Designing a minibinder for a DUF4158 domain-containing protein

A tyrosine on a loop stands out at this site on a DUF4158 domain-containing protein from Nocardiopsaceae, near hydrophobic strand residues and a helical stretch rich in positive charge. The binder has 93 residues. Structures and outcomes alike are computed, with each edit's effect inferred from a prediction of the complex, and nothing is measured.

Target sequence: MPRVLYMQDRRTRETWPFLTLHDDGSLTTDDAQMVKAVPRLRAKLGYSDERVFEYWKTKGNAYVRYFEA

Starting binder, the first running best: MARRPLLTAEEVFARLRRNRPSDEQLRRAIRRRMREAGFDDDEVFEANVRLVLAALAADPDSPEGKRLQKEAFRSLARFGIPDELVYTPEEEQ

Here is the predicted structure of the unmutated complex.
């Protein structure tokens, strides 16, 4: 079953899918910025797609939070 | 912090337009925030900058401008908003 990491605007509470980790271990996103960032993060850090998914869970800030539903 | 309002995309970009940083100030602030977040990659940085500049240049009352503002806001928020460009010193306290 695919796992989805959601991104939420903390002010408006608008929520959208951010990253999808598929059963075959592949990571996809419809976010144009993340389409570019994921491969570079993988290459720079040597992370698998699953590890990138878990890494981003920790990246919330004052404006947005990330959570798995 | 209680004095720092949590802003929408529209409010962030309205503040940036009203007190428009130079392109160089904007680039430095975005680069710093990306480095602090661990994303020191030139291609991702340039894409982020390009999207922010496009949003600032677009008509904020047009559908395209609203779309660009939301996209640029989300792009900045992934790495951290450069608060020094958006908030007054009093709001940052």

Does F73I/D83L make the association with the target less stable? Yes, predicted stability falls. The binder's F73 rests against target Y63, and its D83 hydrogen-bonds to the same tyrosine. The variant cannot be placed reliably, so losing either interaction could be responsible. Both edits are dropped.

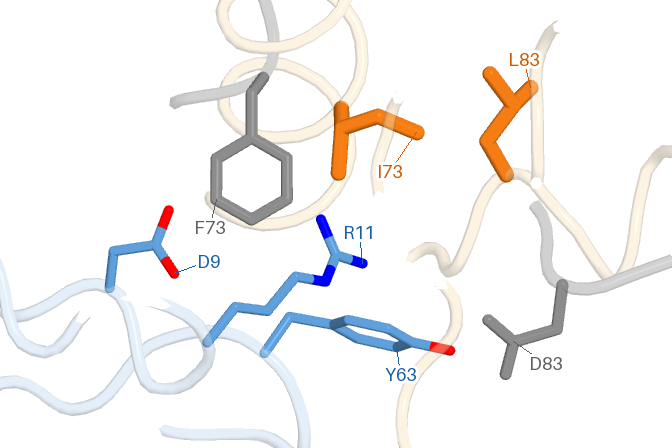
F73I/D83L near target D9, R11 and Y63, with old side chains gray, new ones orange and target residues blue. In every panel, a dashed line is a polar contact in that particular model; only those that persist from model to model count as bonds in the text.

Is L7D/R78F positive, negative or null for affinity? Strongly negative, the prediction says. Binder L7 only grazes the target, but R78 lies against target M7, F18 and M34 and forms a salt bridge with D31. No dependable complex emerges. A rigid ring may fit poorly at 78, though the new charge at 7 could also matter. Neither edit stays.

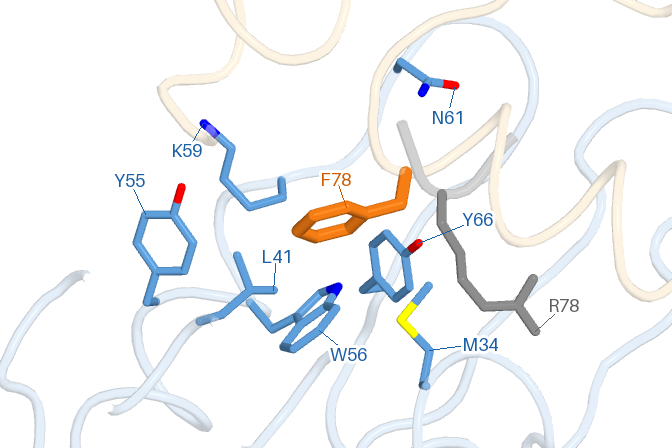
R78F among target M34, W56 and N61.

How does F79S compare with the running best in affinity? It is predicted to fall short and is discarded. Binder F79 merely brushes target Q33, and the serine variant has no trustworthy placement. The contacts explain little, though this position may need a nonpolar side chain.

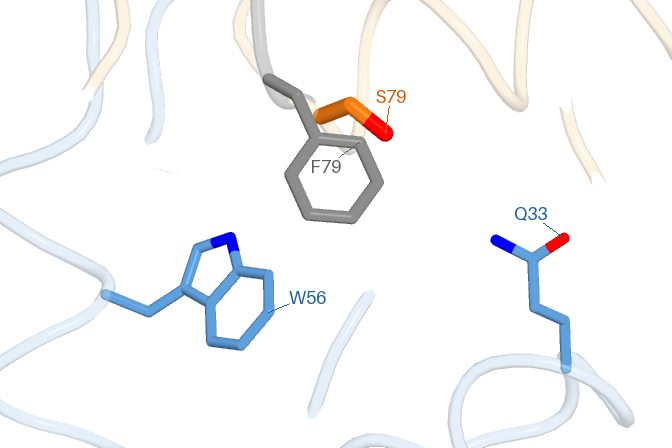
F79S near target Q33 and W56.

Does G38W/F79V leave binding intact? Yes, modelled binding is essentially untouched. Tryptophan reaches target K44 and L45, where glycine hardly met K44, and valine trades a faint contact with target Q33 for one with N61. Binder F39 loses target L41, and binder D83 its hydrogen bond to Y63. Gains and losses may cancel, and the running best stands.

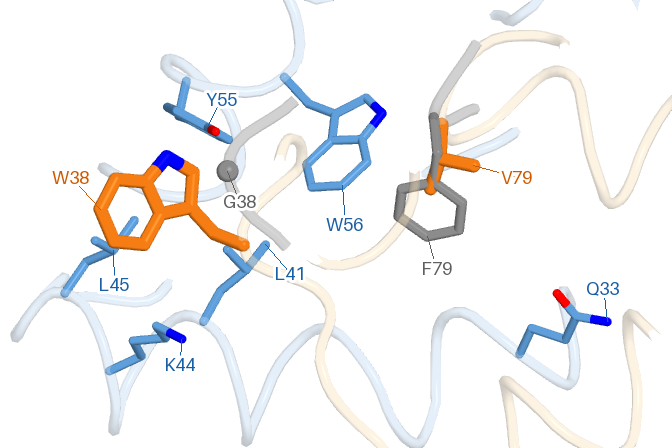
G38W/F79V with target Q33, K44, L45 and W56.

Does L68A/R78V make this binder stickier to the target? Yes, stickier in the prediction, and both edits are carried forward. Position 68 has no lasting target contact either way. Valine gives up arginine's salt bridge to target D31 and settles against F18 and W56, while binder S75 moves against Q33 and binder F39 leaves W56. A compact nonpolar group plausibly suits these aromatic rings, but this round cannot separate the edits.

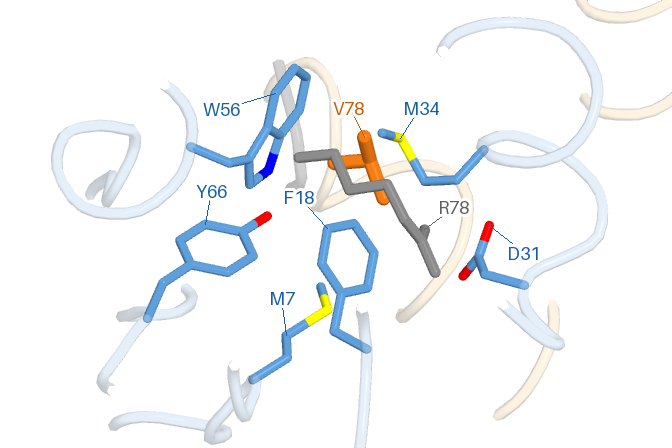
R78V among target F18, D31 and W56.

Does T8N destabilize the association? No, it is predicted to become more stable, and the edit is kept. Threonine touches target R11, whereas asparagine touches both R11 and T12. Its slightly longer, neutral side chain seems to fit this polar loop better.

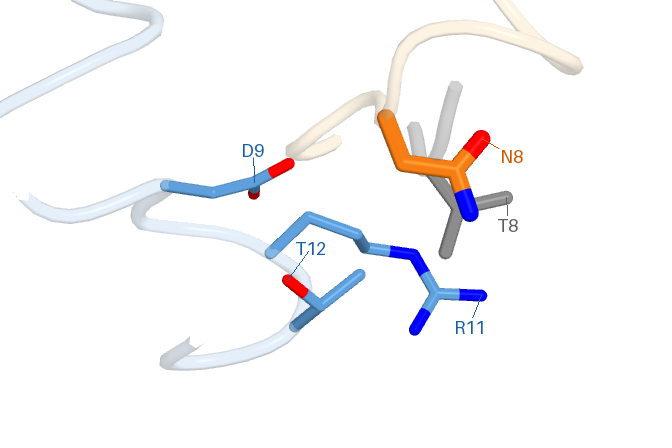
T8N beside target R11 and T12.

Does I81D/V86R rate as positive, negative or null for affinity? Strongly negative, by computation, so it is set aside. Aspartate still lies against target Y63, as isoleucine does, while arginine loses valine's slight contact there. Other binder residues gather around Y63, but binder L6 and N8 lose side-chain contact with the target's R11 loop. A charge may be a poor replacement for nonpolar cover on the tyrosine ring.

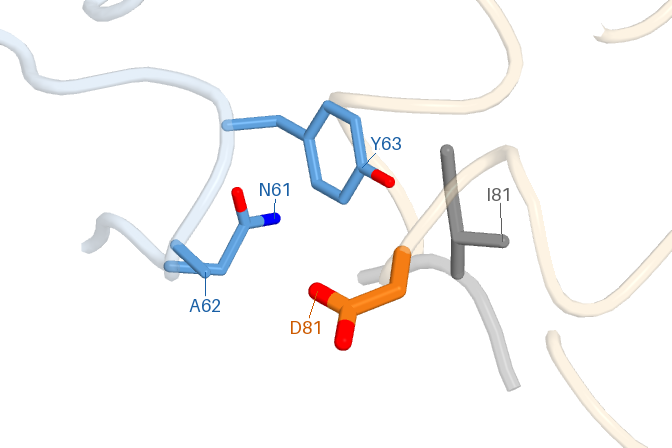
I81D beside target N61, A62 and Y63.

Where does A9Y/V78M stand against the running best? Its predicted affinity is lower, and neither edit is kept. Tyrosine loses alanine's faint contact with target D9. Methionine retains valine's contacts with target F18, M34 and W56 but exchanges M7 for Q33. Binder E43 gains a salt bridge to target K36, and binder Y87 replaces D83 in bonding to Y63. These exchanges do not clearly explain the decline.

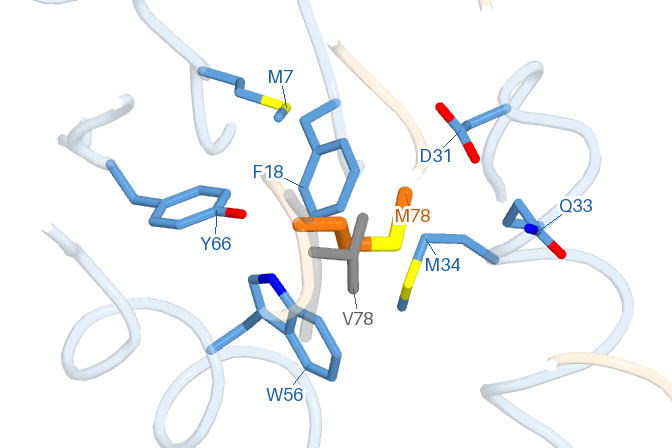
V78M among target M7, F18, Q33, M34 and W56.

Is binding intact after E43D/V78I? Yes, it is predicted to be much the same, so the running best is unchanged. The shorter aspartate lies less closely along target R40 but keeps the salt bridge. Isoleucine meets the same target residues as valine, suggesting that either branched side chain fits.

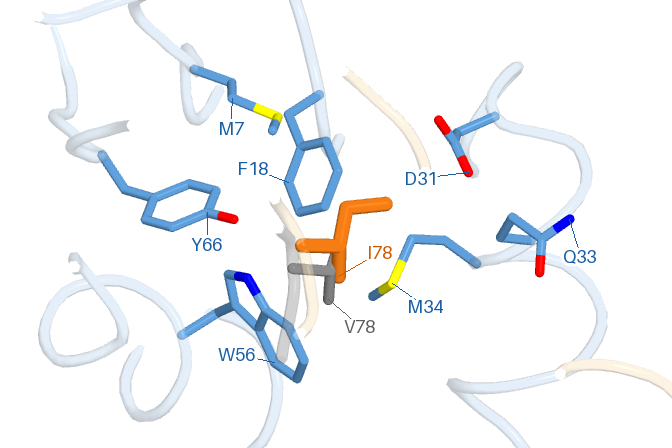
V78I among target M7, F18, M34 and W56.

Does A77Y make the binder stickier? No, the model makes it far less sticky, and it is rejected. Binder A77 sits against target V64 while its backbone hydrogen-bonds to N61. With tyrosine, no credible complex is found. So close an approach probably leaves no room for a ring.

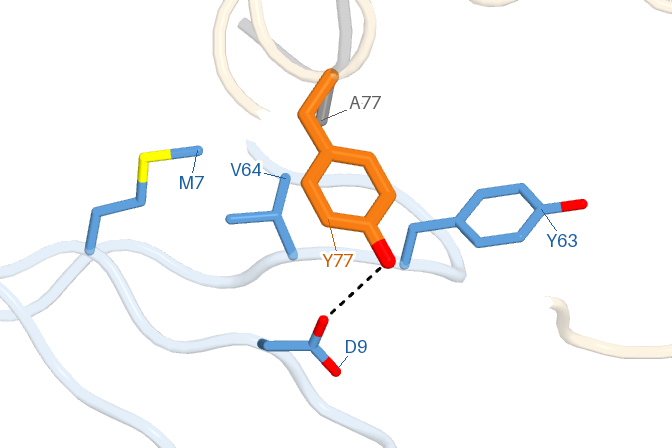
A77Y near target M7, Y63 and V64.

Does V78R make the association less stable? Yes, computed stability drops, and valine stays. Arginine regains the salt bridge to target D31 but loses W56, and binder N8 slips from target T12. This reversal isolates position 78 and favors valine, apparently because the salt bridge does not repay the cost of placing a charge among hydrophobic residues.

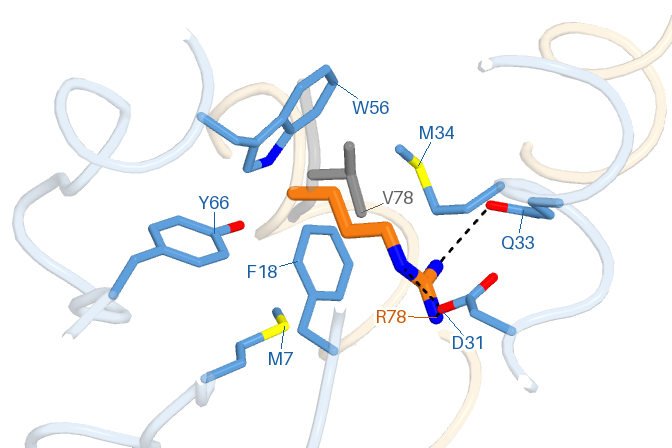
V78R among target F18, D31 and W56.

Is N8K/A77S positive, negative or null for affinity? Negative, most likely, going by the prediction. Lysine keeps asparagine's contact with target T12 but brings positive charge close to R11. Serine preserves alanine's contacts with target N61 and V64, although neighboring V78 loses target M7. Repulsion or an awkward hydroxyl could be responsible, and both edits are dropped.

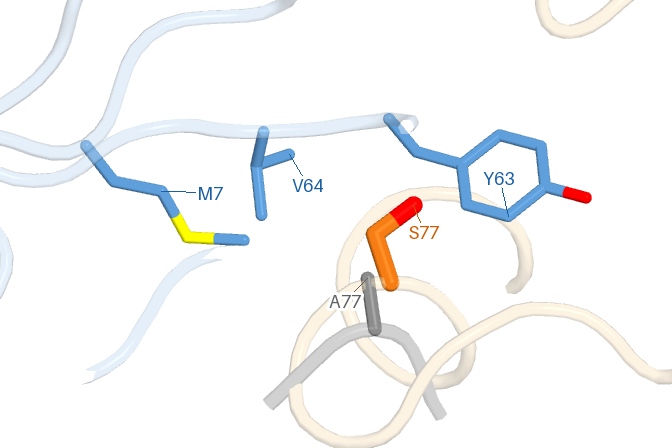
A77S near target M7, Y63 and V64.

How does G38A/F45V compare with the running best? It outperforms it in predicted affinity and takes its place. Position 38 still only skims target K44, and 45 stays clear of the target. Binder F39 shifts from target L41 to K36 and R40, and binder D41 gains a salt bridge to K36. Binder E43 loses its bridge to R40, and V78 its contact with W56. The benefit seems indirect, perhaps a repositioning of this binder loop and helix.

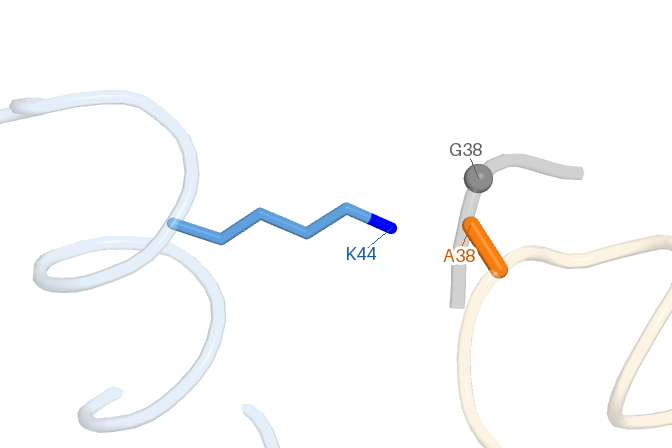
G38A beside target K44.

Does N48A/I81W leave binding intact? No, it severely impairs predicted binding and is discarded. Alanine cannot make asparagine's hydrogen bond to target Q33, while tryptophan, like isoleucine, rests on Y63. Binder V44 also leaves Q33, and binder F39 and D41 leave K36. The missing bond, the added bulk or both may be to blame.

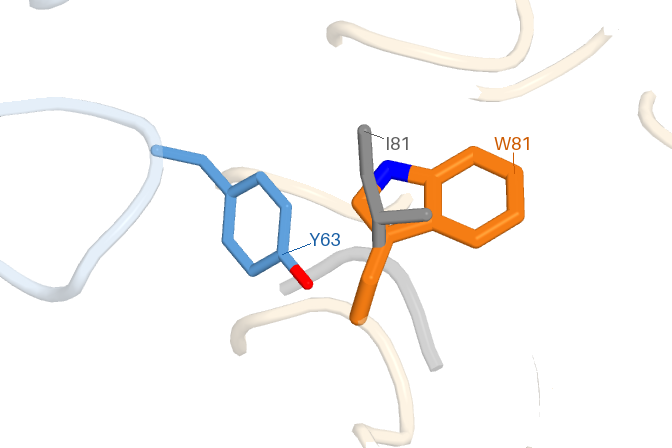
I81W beside target Y63.

Is the binder stickier with L6Q/A77T? No, it is expected to be much less sticky, so neither edit stays. Binder L6 lies along target R10 and R11, with a backbone hydrogen bond to R11. The variant has no reliable placement. Threonine may crowd target V64, consistent with the other replacements of A77, but losing leucine could contribute.

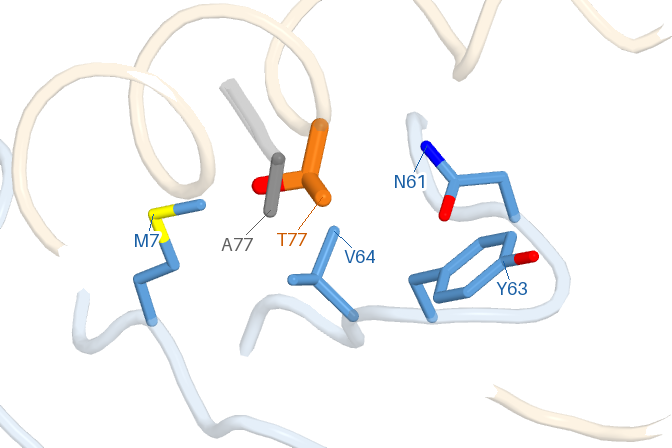
A77T near target N61, Y63 and V64.

Does A47I/N48Q make the association less stable? No, predicted stability rises, and both edits are kept. Isoleucine reaches target Q33, with which alanine has no steady contact, and glutamine preserves asparagine's hydrogen bond to it. Binder A38 gains a backbone bond to target K44, while binder N8 loses T12 and binder D41 its bridge to K36. Nonpolar contact with Q33 alongside the hydrogen bond plausibly helps, though neither edit is tested alone.

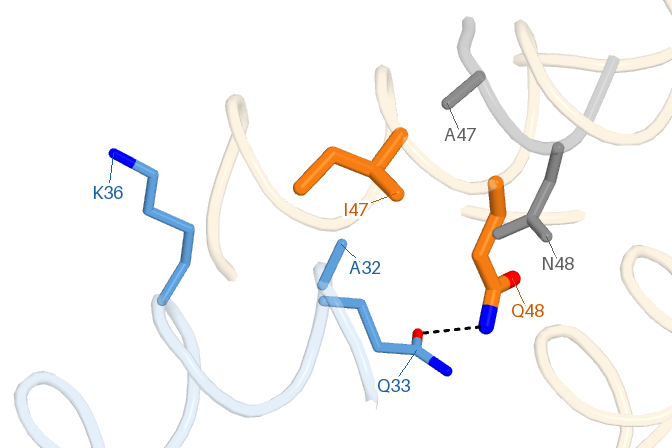
A47I/N48Q near target A32, Q33 and K36.

The overall best carries T8N, G38A, F45V, A47I, N48Q, L68A and R78V. It is predicted to bind far better than the start, with a confidently modelled interface.

Final binder: MARRPLLNAEEVFARLRRNRPSDEQLRRAIRRRMREAAFDDDEVVEIQVRLVLAALAADPDSPEGKRAQKEAFRSLAVFGIPDELVYTPEEEQ

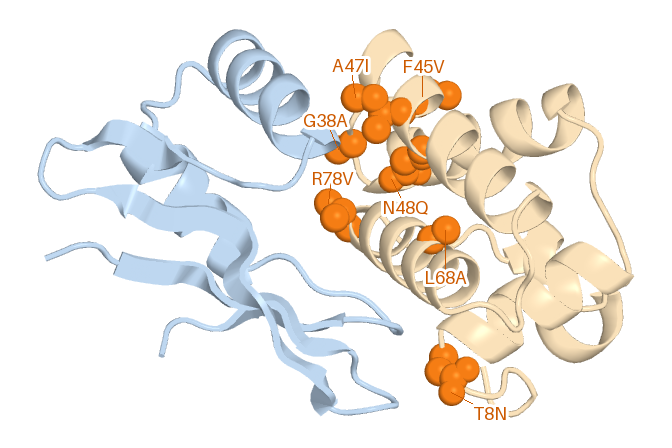
The final complex, with the target pale blue, the binder pale orange and side chains that differ from the start as orange spheres.

What does this target want from a binder? The predictions favor a compact, branched hydrophobic residue at binder position 78, against target M7, F18 and W56, with alanine at 77 beside V64 and a nonpolar residue at 79. Target Y63 is covered by binder L6, F73 and I81 and hydrogen-bonded by Y87. Target Q33 suits a nonpolar neighbor at 47 and hydrogen-bonding partners at 48 and 75. Asparagine is favored over threonine at 8, although its contacts fade in the final model.

Around these, the best design matches charges: binder E11, D41 and E43 meet target R11, R40 and K36, and binder K70 and R74 meet target E14. Binder F39 and V44 add nonpolar contact along the target helix.

The clearest predicted things to avoid are a large ring at 77, arginine at 78 and serine at 79. Paired edits also caution, less certainly, against positive charge near target R11, charge or extra bulk at binder position 81, and removing the hydrogen bond at 48.